# Reading a nanobody interface with a Veillonella DUF3343 protein

The surface this nanobody covers is built mainly from two helical stretches and the loops beside them, with hydrophobic and charged side chains lying close together. It belongs to our target, a DUF3343 domain-containing protein from Veillonella.

Target sequence: MDTLIMFTSYYFATKAETLFKEKGLVMKLIPTPPQLHHACGLCILLKRVDLGRALGYMRDNGISHSGVYSYGGSAKDCVKLSADELFGESLRG

Starting nanobody: QVQLVESGGGVVQPGRSLRLSCAASGFTLRVFRMGWYRQAPGKQRELVASIYVIGGATNYADSVKGRFTISRDNSKNTMYLQMNSLKPEDTAVYYCATETLTEDLEKTEKHWGQGTQVTVSS

Folding the sequences together gives this model.
């Protein structure tokens, strides 16, 4: 698992976890890395291949996030990702 | 600005197959999800199939599961809908759609094609 979804509140984090479990999406709810200084102390860790589906589920169910990050196992390995970094190659066709 | 062009529609007999294509032209960043929708006369437009750009996961309406297959050609930015075992109730205008994300991954914008007619009749 190498992708982290941050949330604006515990409400959204736990709502997302419940939804992902219902949809059979493999993920972990983990403590937010300290360097990311969010009011919410929980985030979701999942595989990059599942990110599109995860974002789709959240979008379709009104669940907000406060960013998507790469995750290498520690706070030093967290880098915020942009849509261009995640999807830019899909349009080079 | 994205232009979506559907092709492959037509009139076919029940039990036959069609393959729809959706070619995206123009510059489009951040395509997150692509899909096929259909609208029969007097009915609301409904999702038929969707595919996520990252990971390639698919979703299908129950009425088409096992008969229709959505796929994507990464090299041409083209999406397909293979429609097998067609039934008269599949008769509709079929629309290609893409959803793009804003840079911060928070909002989506949906873009529609003009539609292609599929008619399944004896």
């Amino acid at each position: 698992m190498d992708t982290l979804i941050m949330f604006t509140s515990y409400y959204f984090a736990t709502k997302a976890e419940t939804l992902f479990k219902e949809k059979g999406l493999v993920m972990k709810l983990i403590p937010t890395p300290p360097q990311l200084h969010h009011a919410c102390g929980l985030c979701i860790l999942l595989k990059r291949v599942d990110l599109g589906r995860a974002l789709g589920y959240m979008r379709d169910n009104g669940i907000s996030h406060s960013g998507v990050y790469s995750y290498g196992g520690s706070a030093k390995d967290c880098v915020k990702l942009s849509a261009d970094e995640l999807f830019g190659e899909s349009l080079r066709g | 600005q994205v232009q979506l062009v559907e092709s492959g529609g037509g009139v076919v007999q029940p039990g036959r197959s069609l393959r729809l294509s959706c070619a995206a032209s123009g510059f489009t960043l951040r395509v997150f999800r692509m899909g096929w929708y259909r609208q029969a006369p007097g009915k609301q437009r409904e999702l038929v199939a969707s595919i996520y750009v990252i990971g390639g996961a698919t979703n299908y309406a129950d009425s088409v599961k096992g008969r229709f297959t959505i796929s994507r050609d990464n090299s041409k930015n083209t999406m397909y809908l293979q429609m097998n075992s067609l039934k008269p109730e599949d008769t509709a205008v079929y629309y290609c759609a893409t959803e793009t994300l804003t840079e911060d991954l928070e909002k989506t914008e949906k873009h529609w094609g003009q539609g292609t007619q599929v008619t399944v009749s004896s």

All the structures and binding effects we discuss come from prediction rather than measurement. Residues are numbered sequentially along each chain, not by an antibody scheme.

At the start, the binder's CDR1 and CDR2 loops lie against the target helix carrying G52 and G56 and the region around target F87, while CDR3 reaches toward target R59 and H65. We build each mutant from the best design so far and compare it with that design.

## 1. R to I at position 33 and L to R at position 105

These substitutions, in CDR1 and CDR3, are strongly disfavored by the calculation. Beforehand, binder R33 forms a salt bridge with target D60, and binder L105 nestles against target V68, A83 and L86. Afterward, the nanobody cannot be placed reliably. Pushing a charge into that hydrophobic patch is a plausible cause, though this mutant cannot separate the two changes.

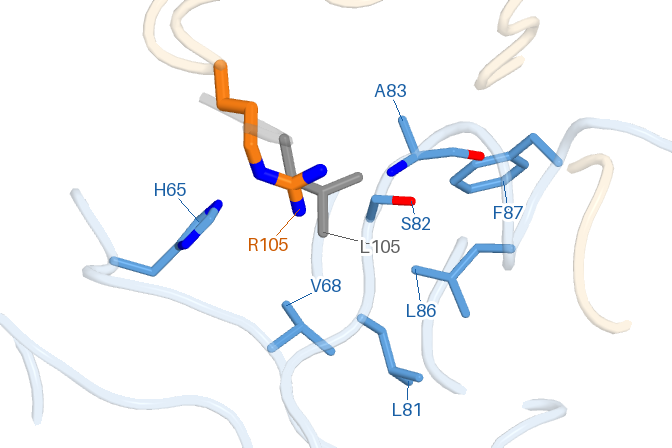
L to R at position 105 is overlaid on the earlier pose near target V68, A83 and L86, with the old side chain gray, the new one orange and target residues blue. These views use one predicted model apiece and draw its polar contacts as dashes; the discussion ignores those that don't recur across predictions.

## 2. T to K at position 108

With this CDR3 substitution, computed binding goes down sharply. The binder's threonine leans on target R59 and hydrogen-bonds to it, whereas the mutant has no dependable binding geometry. Lysine is longer and positively charged, so it may both crowd and repel the arginine.

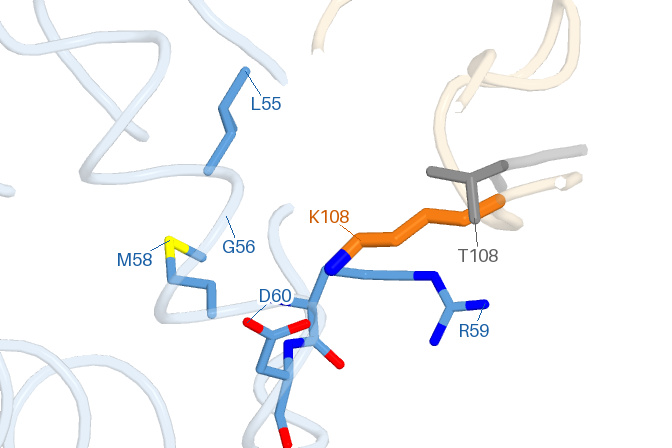
T to K at position 108 is overlaid on the earlier pose beside target R59 and D60.

## 3. V to Y at position 31

The modelled interaction gets much weaker. In CDR1, the binder's valine rests against target L91, a pairing of modest hydrophobic side chains. With tyrosine the complex becomes uncertain, so we can only infer that a large ring with a polar tip fits poorly beside this target loop.

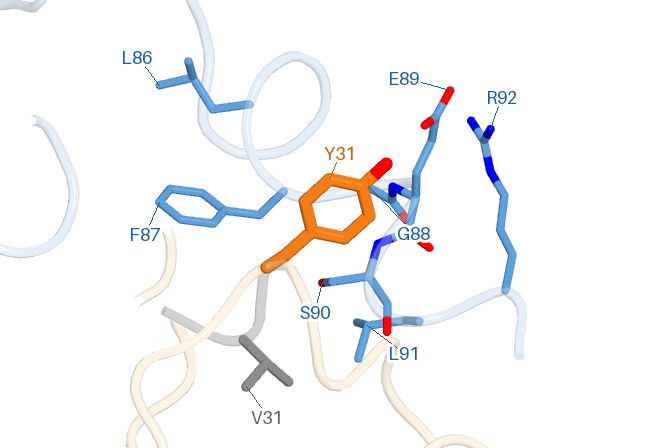
V to Y at position 31 is superimposed on the earlier pose near target F87, S90 and L91.

## 4. R to P at position 30

Proline is predicted to be harmless here, but brings no clear gain and is not kept. The binder gives up a salt bridge to target D84, retains contact with target A83 and picks up target F87. A backbone hydrogen bond also appears between binder F27 and target G93. These additions may offset the lost charge pair.

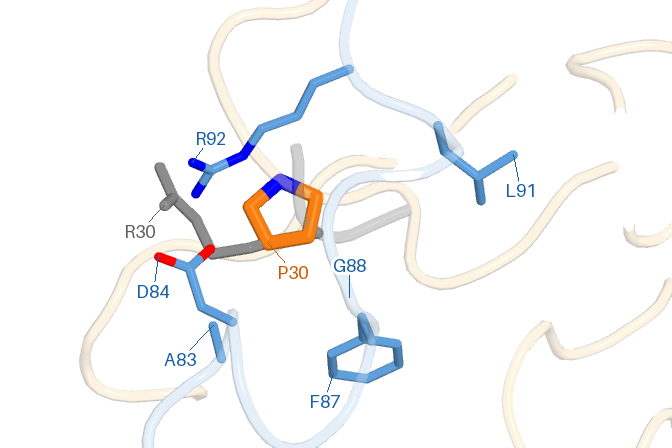
R to P at position 30 appears with target A83, D84 and F87.

## 5. E to L at position 106

Computed binding stays about level, so we keep the starting design. Glutamate and leucine both lie against target H65, suggesting that this CDR3 contact does not depend on a negative charge.

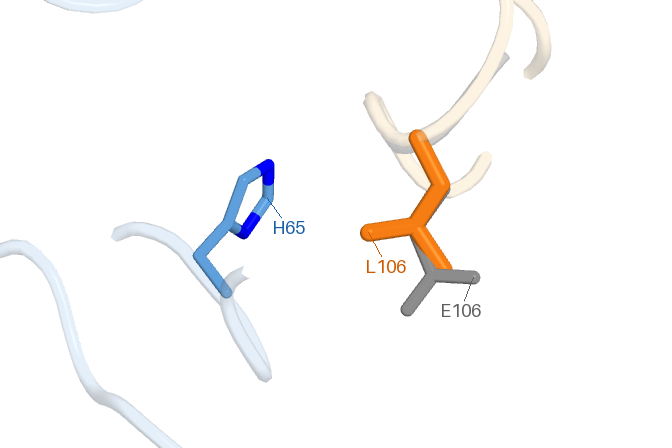
E to L at position 106 is shown beside target H65.

## 6. R to F at position 33

The calculation is essentially indifferent, and arginine stays. The binder's salt bridge to target D60 disappears and the new ring only grazes target R59, while binder R30 gains contact with target F87. The bridge therefore seems dispensable, which points suspicion in the first mutant toward position 105, although isoleucine need not behave like phenylalanine.

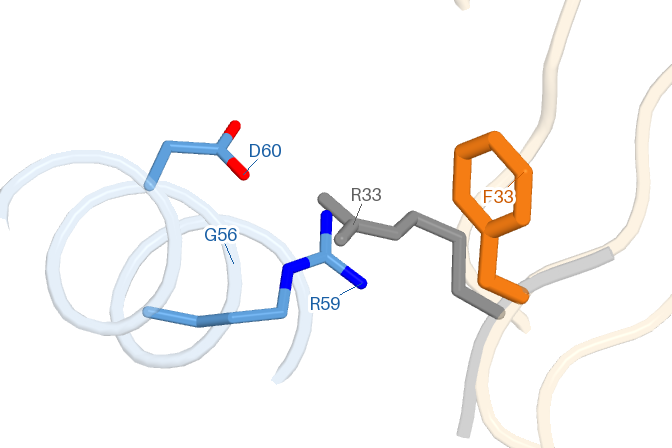
R to F at position 33 is drawn with target G56, R59 and D60.

## 7. T to G at position 102

This CDR3 substitution is favored by the calculation, and the mutant becomes the best design so far. Threonine and glycine each make only marginal contact with target A83, so the contacts do not explain the gain. Glycine permits backbone angles that threonine resists, and it may let the loop settle more comfortably.

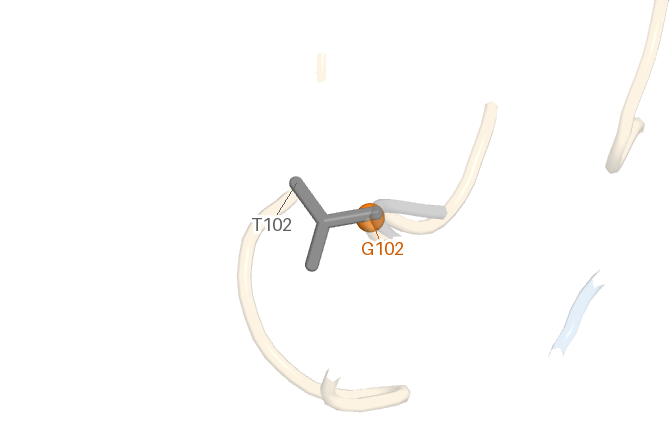
T to G at position 102 is shown with no target residue near enough to draw.

## 8. F to Y at position 32 and D to N at position 104

Together, these are predicted to be very harmful. Binder F32 sits among target L55, G56 and F87, while binder D104 merely brushes target H65. The mutant yields no trustworthy arrangement. Burying a tyrosine hydroxyl in a snug nonpolar site could be costly, but we cannot exclude a contribution from the asparagine.

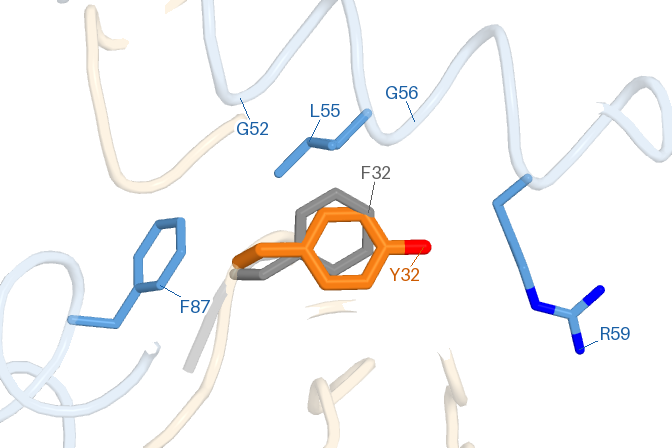
F to Y at position 32 appears among target G52, L55, G56 and F87.

## 9. F to W at position 32

Computed binding falls steeply. The phenylalanine's contacts with target L55, G56 and F87 give way to a complex too uncertain to interpret. A helix glycine leaves a shallow space for a ring to approach, and this one may admit phenylalanine but nothing larger. That reading also fits the tyrosine mutant.

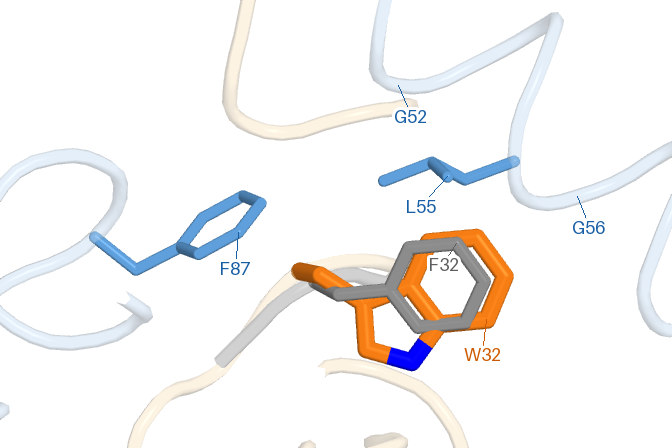
F to W at position 32 is seen with target G52, L55, G56 and F87.

## 10. L to Y at position 29

The modelled interaction hardly changes, and leucine is retained. Its contact with target E89 is replaced by a glancing approach of tyrosine to target R92. Elsewhere, binder V53 takes over from binder L105 in touching target F87. Binder E106 gains a hydrogen bond to target H65 as binder T108 loses its bond to target R59. These exchanges may roughly cancel.

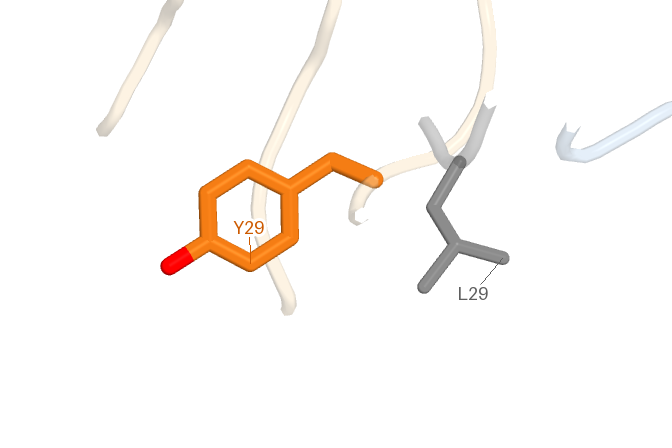
L to Y at position 29 is shown with the old binder overlaid on the new pose and no target residue close enough to draw.

## 11. V to I at position 31

Computed binding goes up, and we carry isoleucine forward alongside binder G102. Valine's contact with target L91 gives way to light touches on target F87 and S90, and binder N77 also leaves L91. Meanwhile, in CDR2, binder V53 meets target F87 and binder I54 meets target L51. A small aliphatic extension may improve the neighboring packing where tyrosine is too bulky.

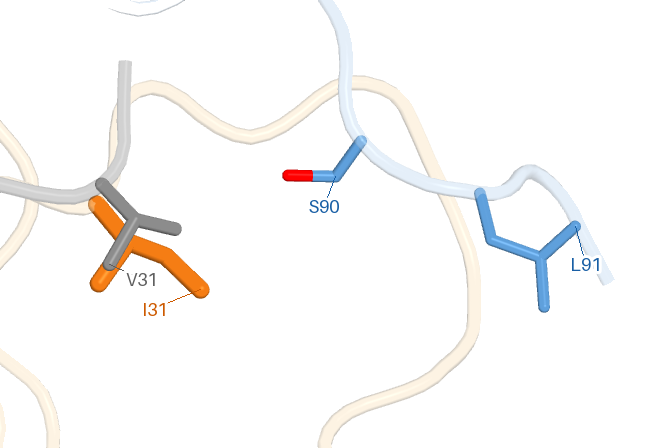
V to I at position 31 is drawn beside target S90 and L91.

## 12. T to P at position 108

The calculation disfavors this substitution. Proline still rests on target R59 but has no hydroxyl to hydrogen-bond with it. That arginine now forms a salt bridge with binder E99, yet also lies near the like charge of binder R33, and binder E106 loses a hydrogen bond to target S64. Taken with the lysine mutant, this suggests that threonine's small polar side chain matters.

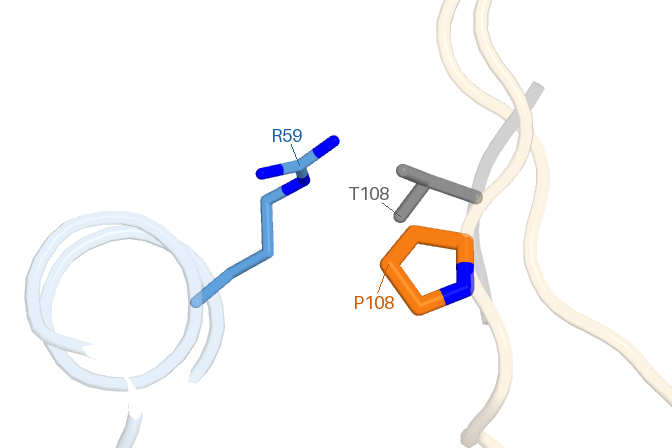
T to P at position 108 appears next to target R59.

## 13. L to F at position 105

Here the modelled interaction becomes far weaker. The binder's leucine fits against target V68, A83 and L86, with a backbone hydrogen bond to target H65. Phenylalanine reaches further, to target L55, S82 and F87, but the hydrogen bond is gone. Binder F32, V53 and I54 also lose contact with target G56, F87 and L51, respectively. The ring seems to make its own contacts at the expense of the other loops.

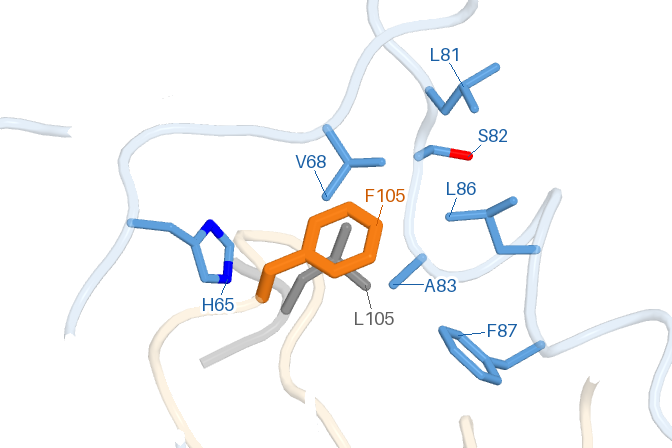
L to F at position 105 is shown among target H65, V68, A83, L86 and F87.

## 14. T to H at position 28 and L to M at position 101

This pair is predicted to be very helpful, and both substitutions join the best design so far. Histidine, like threonine, only skims target S90. Methionine, like leucine, lies against target F87, while binder V53 loses its contact there. So large a gain is not evident from these contacts. Flexible methionine might conform better to the aromatic ring, but neither substitution can take the credit alone.

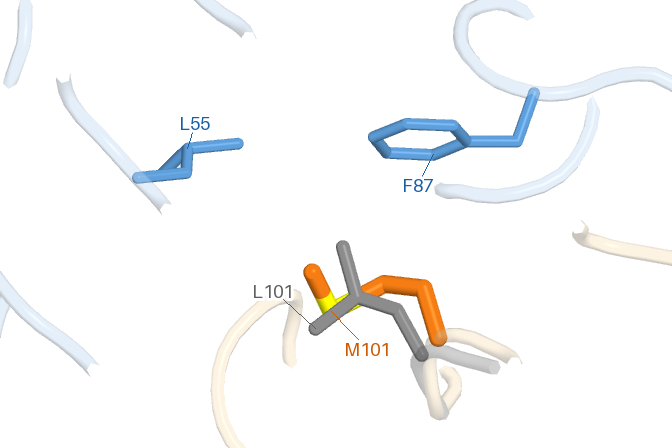
L to M at position 101 is seen with target L55 and F87.

## 15. E to L at position 106

In the updated background, this substitution is predicted to be neutral, and glutamate stays. By now, binder E106 hydrogen-bonds to target S64 and the backbone of target H65. Leucine cannot make those bonds but remains against both residues. Perhaps the bonds add little because water competes for the same polar groups.

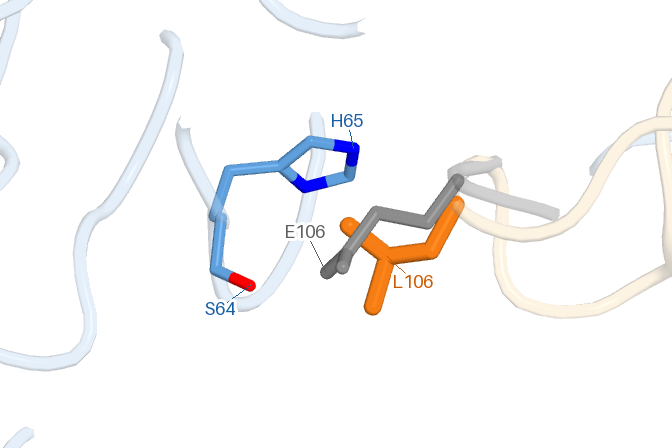
E to L at position 106 is drawn with target S64 and H65.

## 16. R to P at position 30

This time, computed binding drops drastically. Binder R30 lies along target A83 and F87 and forms a salt bridge with target D84; with proline, no convincing complex emerges. Recall that the starting design tolerates the same substitution. Binder positions 28, 31, 101 and 102 now differ, so CDR1 may be less able to accommodate a rigid proline or compensate for the lost bridge.

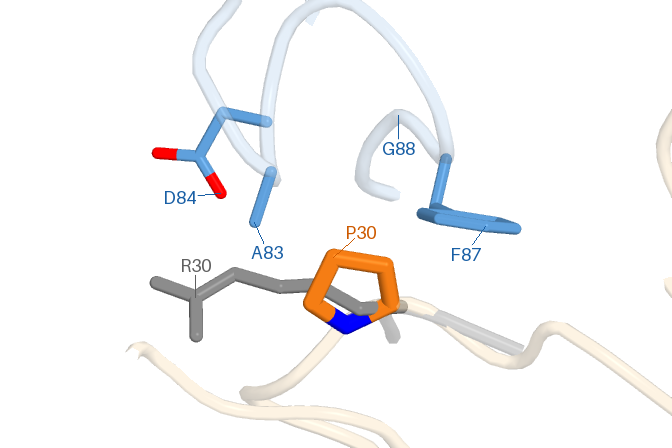
R to P at position 30 is overlaid on the earlier pose near target A83, D84 and F87.

## 17. Y to L at position 52 and T to D at position 108

The calculation strongly disfavors this combination. Binder Y52 spans target G52, R53 and G56, and leucine no longer reaches G56. Aspartate, despite its complementary charge, loses threonine's hydrogen bond and scarcely meets target R59, which pairs with binder E99 instead. The nanobody shifts: its I54 moves from target L51 to G52, and its E106 leaves target S64. Either substitution, or both, could be responsible.

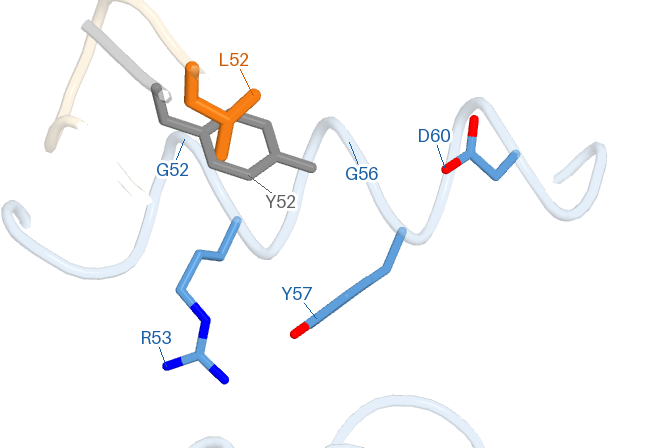
Y to L at position 52 appears with target G52, R53 and G56.

## What this target wants from a binder

The best design overall is mutant 14, whose predicted binding is far better than that of the start. It carries T to H at position 28, V to I at position 31, L to M at position 101 and T to G at position 102.

Final sequence: QVQLVESGGGVVQPGRSLRLSCAASGFHLRIFRMGWYRQAPGKQRELVASIYVIGGATNYADSVKGRFTISRDNSKNTMYLQMNSLKPEDTAVYYCATETMGEDLEKTEKHWGQGTQVTVSS

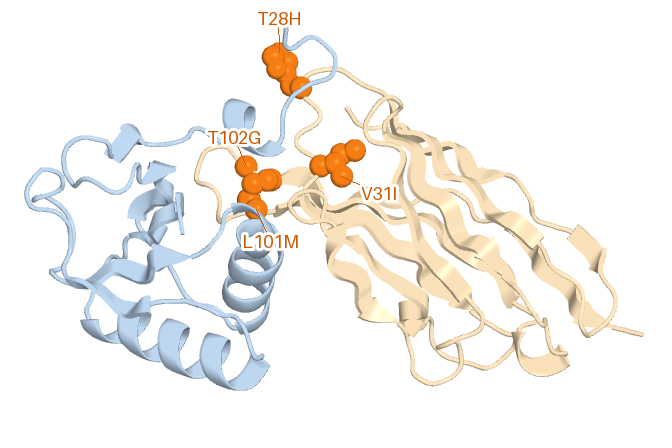
The final complex has the target in pale blue, the binder in pale orange and the side chains that differ from the start as orange spheres.

The predictions favor a hydrophobic center with closely matched side-chain sizes. Binder F32 and Y52 lay their rings over the target helix at G52 and G56. Binder I54 and M101 meet target F87, and binder L105 fits against target V68, A83 and L86 while making a backbone hydrogen bond to target H65.

Around that center, they favor a small hydroxyl-bearing threonine at binder position 108 for target R59 and, in the final background, arginine at 30 for target D84. They also favor isoleucine at 31, glycine at 102 and the pairing of H28 with M101, although most of these binder residues touch the target only lightly. Charge seems less important at binder positions 33 and 106, which tolerate phenylalanine and leucine, respectively.

The calculations argue against larger rings at binder position 32, tyrosine at 31, phenylalanine and probably a positive charge at 105, and lysine or proline at 108. They also argue against proline at 30 in the final design, a reminder that a substitution predicted to be harmless needs another look once its neighbors change.